# A nanobody against a Chitinophagaceae arsenate reductase

A lone cysteine sits in a loop at this site on the arsenate reductase from Chitinophagaceae, amid arginines, lysines and a leucine-bearing helix. The binder is a 126-residue nanobody that meets this surface mainly through an acidic CDR3.

Target sequence: MITLLHINTCSKSRCALDFVQTSHQEFEIRDYIADPLNKAELQDLLEKLKAKPLDIIRKGALLFKEQYEGKVLSDAEWIEVLVEHPALLERPILIDGEVALVGRPPERIAAYLQTKG

Starting nanobody: QVQLVESGGGLVQAGGSLRLSCAVSGRISSNNAAGWFRQAPGKEREFVATILWSSGRTLYADSVKGRFTISRDTAKNMVFLQMNSLKIEDTALYYCAVAQVYEDDLYDDPDEYEYWGQGTQVTVSS

Predicted starting complex, target first:
């Protein structure tokens, strides 16, 4: 079962959705703004991505630049930042069992879907 | 769907002033920001200024602080950039752009902006 972490106002997220829809794979959409990921879900996501929390934070946001940029926080503390500010989560993200990937560029999602069997 | 049309570019002497306008058609709401970016030949697109549609809160690139002023007219769906004390290095194609914002945040990253105009050229001569 594929889950796409998605927000409709993001063009790259819409592009990833188009790829998933045309793949004819079973999938779910998670609107991570309306239904934010909790701490356990973020920890699980990061393990699947093989990533650190900072790798999936939108650093171009003024909120990040004013309150967090340059600070030395633990991974647990960065996860709490993402819990408190779901909009700072990078998107889109595809989750498929034990695999996850960030769809930037969205063509990474298309390539994954073509190799899935 | 949002369409953006810039105007007001042109040739101006260093030290002079120019005002850019951006007409925004389609839906723009309290959860949007509108901004200006610029691109000189051979360079990456550079943030200039952005404004929160709801409150008028602004963010400026350091290179333009004190010289440029962004504003918006919510009744006419227009965004403006007043450029004073122009320098040769301000020469660029200037783009209007719109982003969806959350928690009244603002962005200087062009990747956050979903809608773009085609640009208006500003050329500053010595």

Every structure here is computed, and every reported effect rests on a model's rating of the interface, not on a measurement. Numbering is sequential along each chain and follows no antibody scheme. Each mutant is made from, and compared with, the incumbent, meaning the best design so far.

## 1. N32Y+E112D+E114Q

Status of N32Y+E112D+E114Q: predicted affinity improves greatly over the start, and this mutant becomes the incumbent. In CDR3, the shorter D112 keeps the salt bridges to target R58 and R91. Q114 gives up a salt bridge to target R14, but still rests on target T9 and now hydrogen-bonds to its backbone. Position 32, in CDR1, has no lasting contact either way.

Elsewhere, binder Y107 settles against target R58, binder D108 packs against target G60, and binder D109 pairs with target R91. CDR3 seems better seated, though this mutant alone cannot assign the credit.

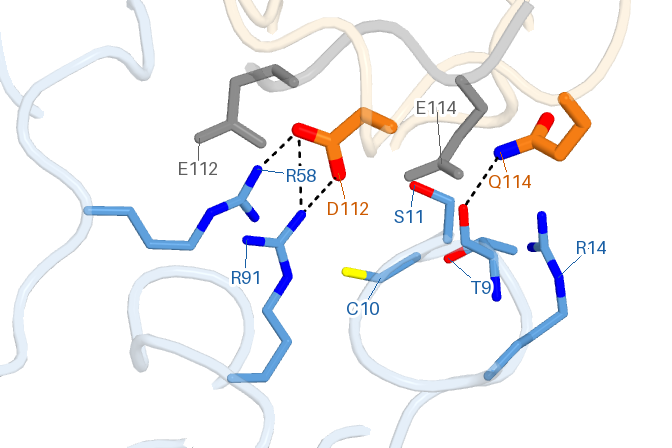
E112D and E114Q near target T9, R14, R58 and R91, with old side chains gray, new ones orange and target residues blue. In every panel, a dashed line is a polar contact in that particular model; the text counts only contacts that most of the models share.

## 2. D105V+L106V+D111T

The D105V+L106V+D111T change hurts predicted binding badly, and the model cannot place the nanobody reliably. In the incumbent's CDR3, D105 hydrogen-bonds to the backbone of target L62 and L63, while L106 lies against L62. Binder D111 hydrogen-bonds to target S11 and pairs with target K12 and R104. Removing two carboxylates and shortening the leucine disturbs several anchors at once, so no single substitution can be blamed.

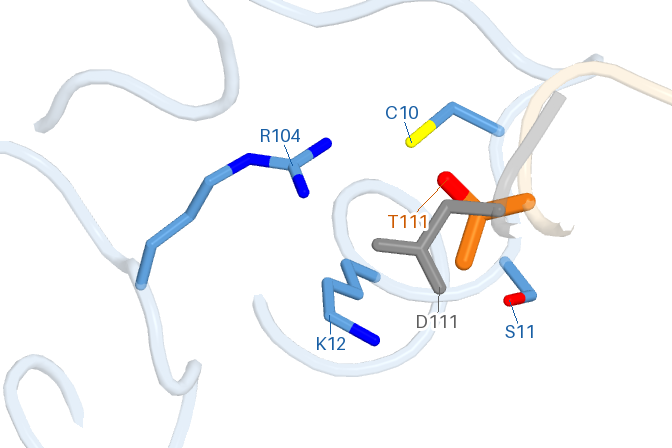
D111T beside target S11, K12 and R104.

## 3. Q100K

The complex with the Q100K mutant is predicted to be about as tight as with the incumbent, which stays. Q100 in CDR3 leans on target T9, whereas the lysine finds no regular partner. That contact apparently contributes little.

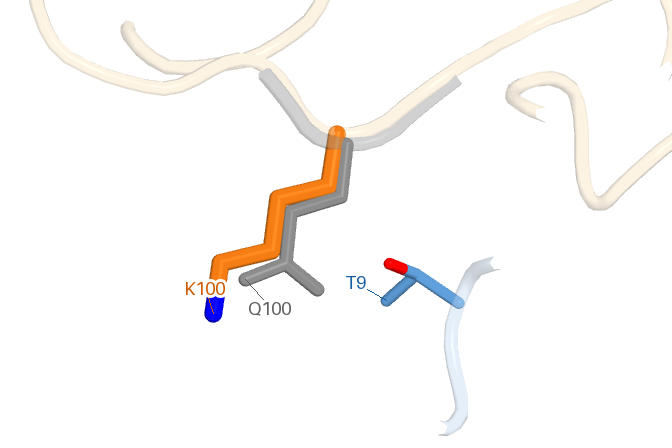
Q100K near target T9.

## 4. D108F

What D108F does to modelled binding, relative to the incumbent, is reduce it. This CDR3 position trades a salt bridge to target K65 for packing across target G60, A61, L62 and K65, plus a backbone hydrogen bond with G60. However, binder Y107 leaves target R58, and binder D109 loses its salt bridges to target R91 and R104. The bulky ring probably gains its contacts by displacing its neighbors.

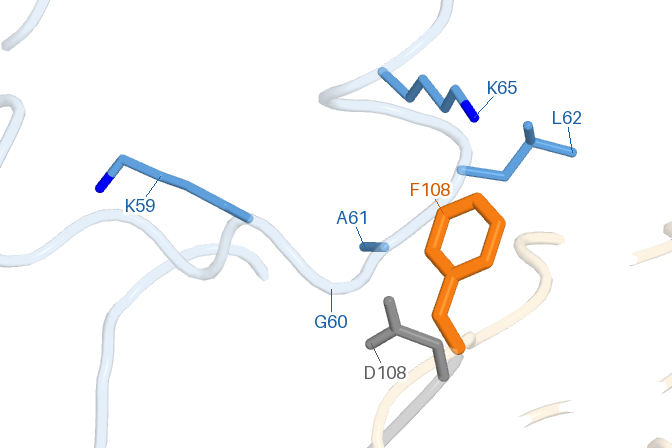
D108F beside target G60, A61, L62 and K65.

## 5. T58I+Y107H+Q114G

Status of T58I+Y107H+Q114G: predicted affinity falls far below the incumbent's, with no dependable docking. Binder T58, in CDR2, only grazes target L62. In CDR3, Y107 covers target R58 and A61, and Q114 holds target T9. A smaller ring and a missing side chain could each weaken the fit, but their effects are not separated.

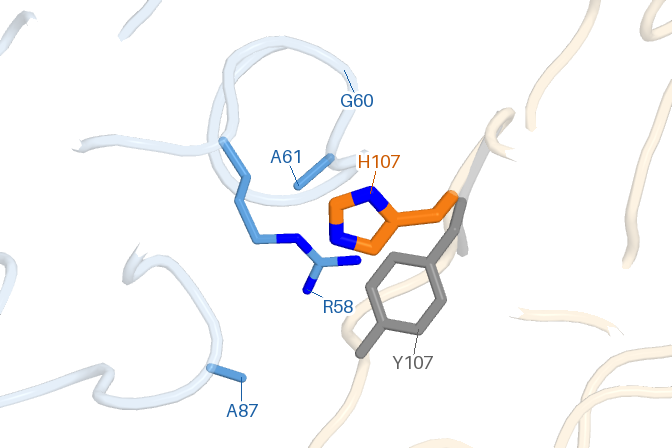
Y107H among target R58, G60, A61 and A87.

## 6. D112E

The D112E change, which restores the starting residue, sharply hurts predicted binding. Glutamate still pairs with target R58 and R91, yet binder L59 comes off target L62, binder Y107 comes off target R58, and binder D109 loses target R91. The extra methylene seems to hold the loop at a less favorable distance. This reversal suggests that E112D accounts for part of the first mutant's gain.

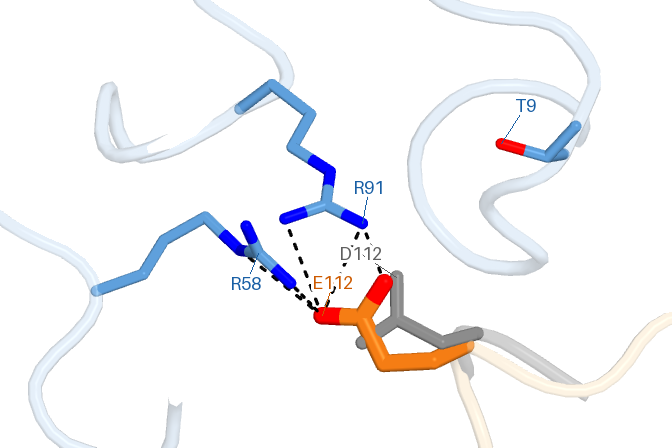
D112E facing target R58 and R91.

## 7. D104Y

The D104Y mutant is expected to bind about as tightly as the incumbent and is not carried forward. Neither residue keeps in touch with the target, which probably explains why this CDR3 position accepts such different chemistry.

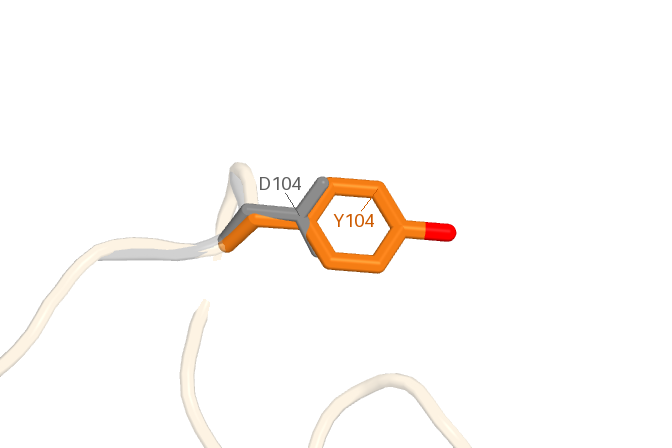
D104Y, with no target residue close enough to draw.

## 8. R57I+D105W+D111Q

What R57I+D105W+D111Q does to predicted binding is reduce it severely, leaving the complex uncertain. Isoleucine cannot make the salt bridge from CDR2's R57 to target E66. Tryptophan puts a large ring where D105 meets the backbone of target L62 and L63, and glutamine lacks the charge that D111 offers target K12 and R104. Any of these could contribute.

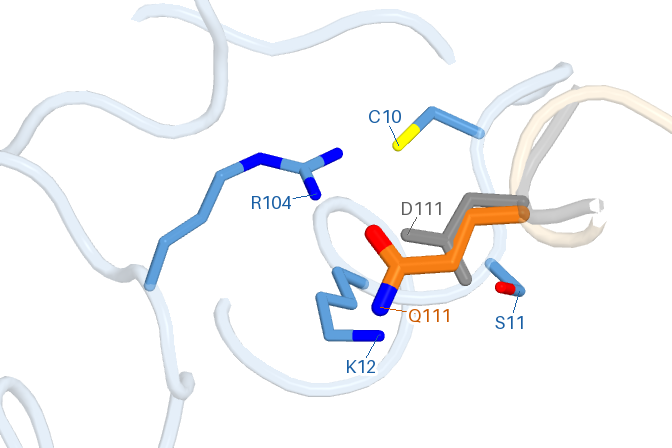
D111Q, laid onto the incumbent's pose, near target S11, K12 and R104.

## 9. L106M

Status of L106M: predicted affinity drops steeply, and no trustworthy binding position emerges. Binder L106 packs against target L62, and their backbones share a hydrogen bond. Methionine is also hydrophobic, so leucine's particular shape may matter, although the contacts do not explain so large a loss.

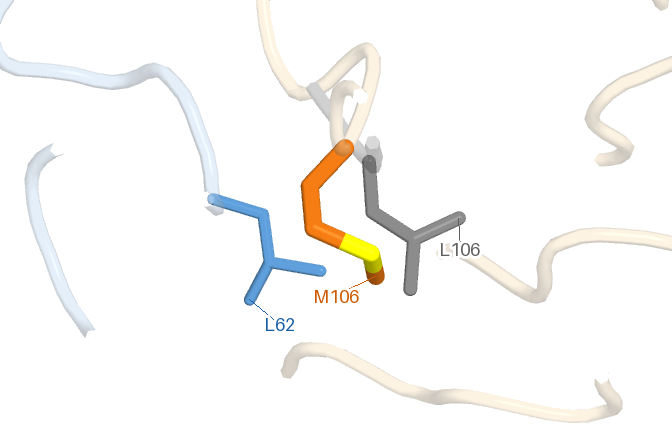
L106M next to target L62.

## 10. D105N

The D105N change does heavy damage to computed binding. Asparagine keeps the hydrogen bond to the backbone of target L63, but loses the one to L62 and the packing on L63. Binder Y102 also leaves target A87, while binder L59 gains contact with target K65. Both oxygens of a carboxylate can accept hydrogen bonds from backbone NH groups, which likely suits this helical segment better than an amide does.

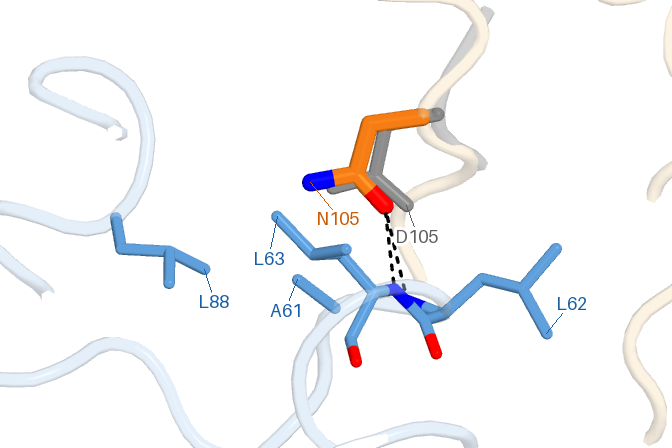
D105N beside target A61, L62 and L63.

## 11. D111L

The complex with the D111L mutant is predicted to be far weaker than with the incumbent, and its arrangement is unresolved. Leucine can supply neither a side-chain hydrogen bond to target S11 nor salt bridges to target K12 and R104. This polar, positive patch appears to need a complementary partner.

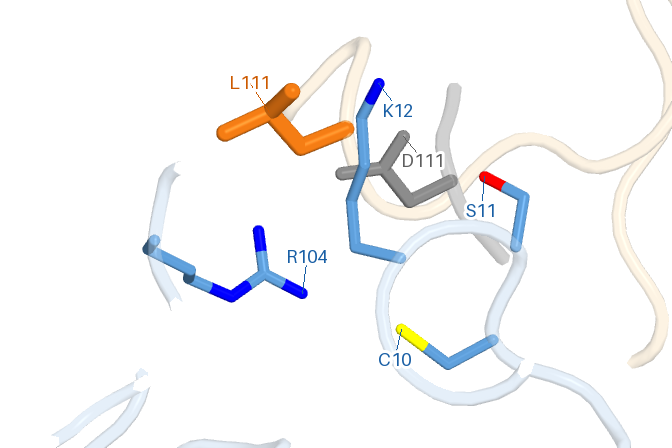
D111L near target S11, K12 and R104.

## 12. E103G

What E103G does to expected binding is cut it drastically, with no convincing complex. Glycine removes this CDR3 residue's hydrogen bond to target H85. It also allows more backbone freedom, so a looser loop may add to the loss.

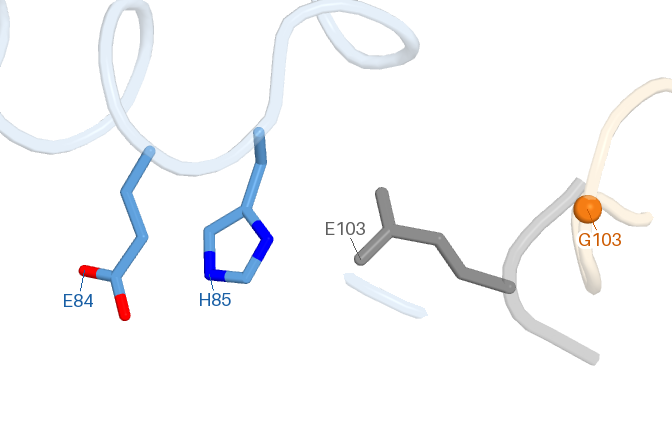
E103G near target E84 and H85.

## 13. D105E

Status of D105E: predicted affinity is greatly diminished versus the incumbent. Glutamate keeps the hydrogen bonds to the backbone of target L62 and L63 and extends its packing to A61 and L62. Meanwhile, binder E103 loses target H85, and binder Q100 and Q114 stop packing on target T9. Fitting the longer side chain apparently shifts the rest of CDR3, so length seems to matter along with charge.

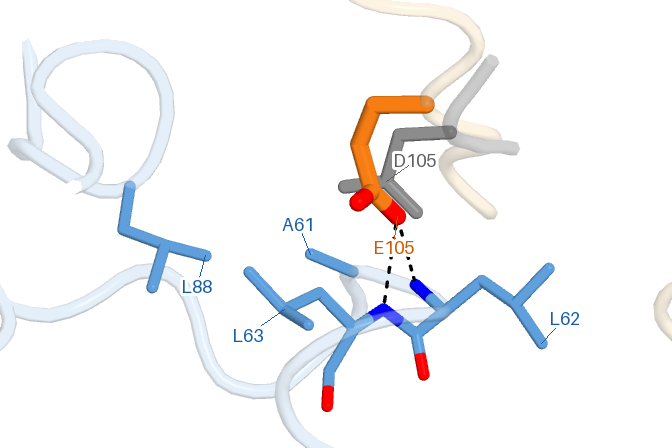
D105E against target A61, L62 and L63.

## 14. Y102F+D105E+L106W

The Y102F+D105E+L106W change strongly hurts predicted binding, and the model settles on no reliable fit. Y102 in CDR3 packs on target I33 and A87 and hydrogen-bonds to T9, and phenylalanine lacks its hydroxyl. Tryptophan adds bulk where L106 meets target L62. Since D105E fares poorly alone, the cost of the other two substitutions is unknown.

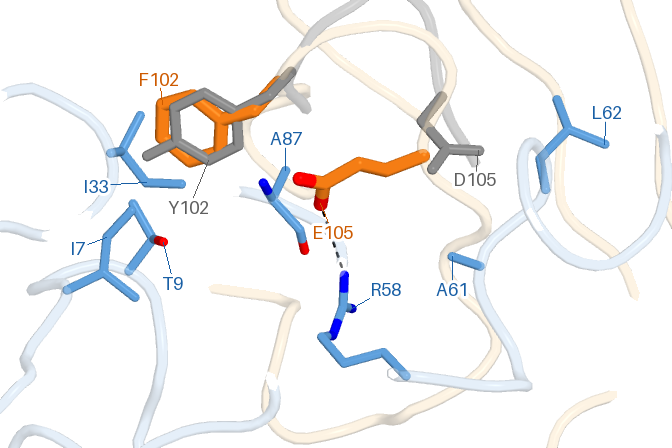
Y102F and D105E among target T9, I33, L62 and A87.

## 15. D108N

The D108N mutant is predicted to bind more tightly than the incumbent and takes its place. Asparagine stays against target G60 but gives up the salt bridge to target K65, so the contacts do not explain the gain. Phenylalanine loses the same salt bridge and fares worse, which suggests that a compact side chain matters more here than charge.

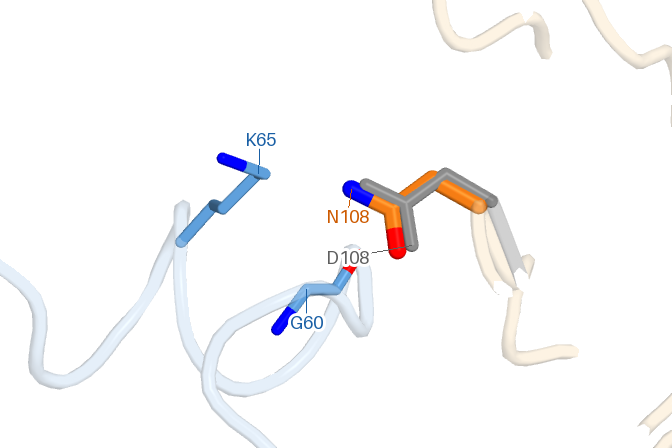
D108N near target G60 and K65.

## 16. A99G

What A99G does to predicted binding is improve it, making this mutant, which retains D108N, the new incumbent. Position 99, at the base of CDR3, has no persistent target contact before or after. Glycine may let the loop settle more easily, but the contacts offer no evidence for that.

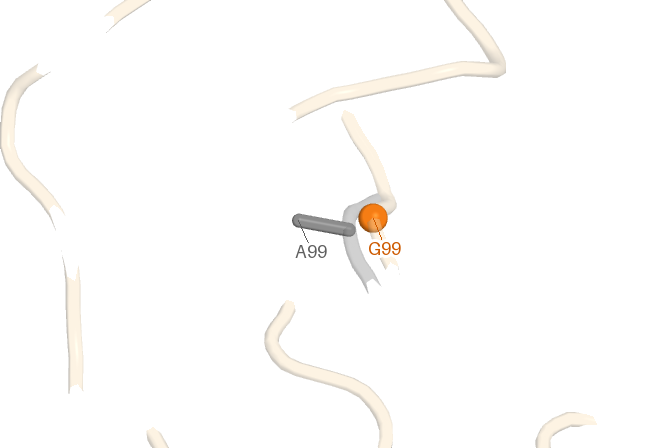
A99G, with no target residue within drawing range.

## 17. D105I

Status of D105I: predicted affinity is much lower than the incumbent's. Isoleucine still packs on target L63, but the hydrogen bonds to the backbone of L62 and L63 are gone. Although these target side chains are hydrophobic, it seems to be their backbone that position 105 must satisfy.

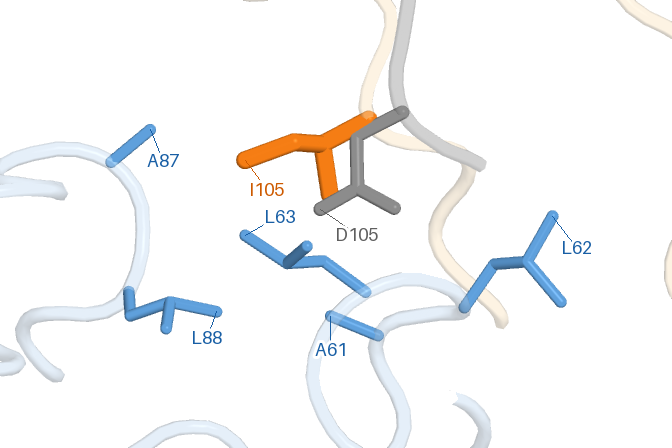
D105I beside target A61, L62 and L63.

## 18. Y102K

The Y102K change hurts modelled binding, and the incumbent stays. Lysine still lies against target I33 and A87, but loses tyrosine's packing on target I7 and its hydrogen bond to T9. Binder D109 also ends up near the like-charged target E90. A flexible, charged chain is probably a poor match for this largely nonpolar patch.

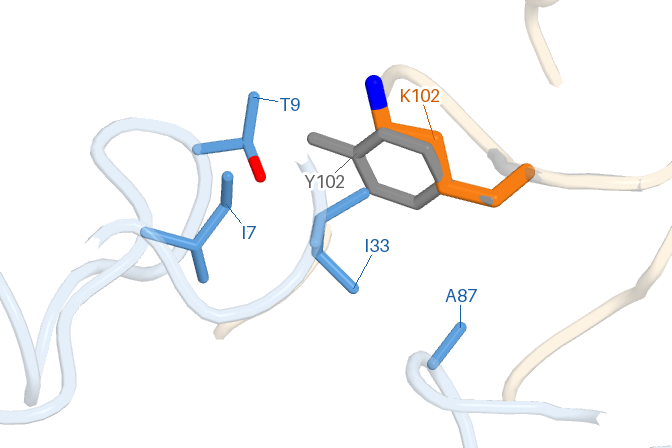
Y102K among target I7, T9, I33 and A87.

## Final design

The best design overall is the mutant from section 16, carrying N32Y+A99G+D108N+E112D+E114Q. Its predicted binding is far better than the starting nanobody's, and its interface is modelled with confidence.

Final nanobody: QVQLVESGGGLVQAGGSLRLSCAVSGRISSNYAAGWFRQAPGKEREFVATILWSSGRTLYADSVKGRFTISRDTAKNMVFLQMNSLKIEDTALYYCAVGQVYEDDLYNDPDDYQYWGQGTQVTVSS

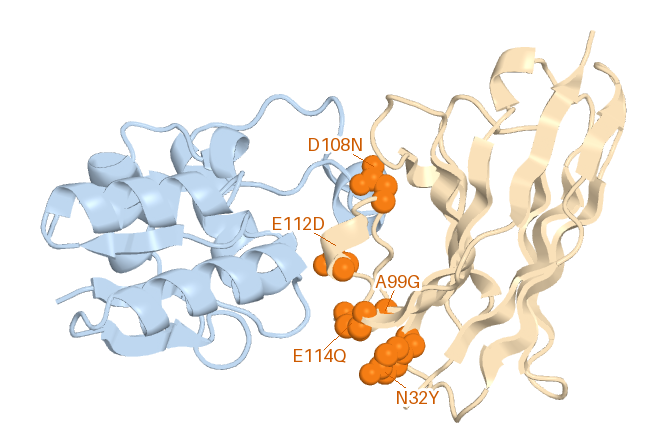
The final complex, with the target pale blue, the binder pale orange and side chains that differ from the start as orange spheres.

## What this target wants

The predictions favor short acidic side chains at precise places in CDR3. Binder D105 meets the backbone of target L62 and L63, D111 engages target S11, K12 and R104, and D112 pairs with target R58 and R91. Binder D109 bridges target R91 and R104, though it is never substituted.

Around these, the predictions favor leucine at 106 against target L62, glutamate at 103 for target H85, and tyrosine at 102 for target I7, T9, I33 and A87. A compact, neutral asparagine suits 108, and glycine suits 99. Binder R57, Y107 and Q114 also make contacts, but are changed only in combinations. Positions 100 and 104 each tolerate the one substitution tried.

The predictions argue against lengthening D105 or D112, removing the charge at 105 or 111, and adding bulk at 108. Even conservative substitutions can be costly, and extra packing at one position can come at the expense of contacts along the rest of the loop.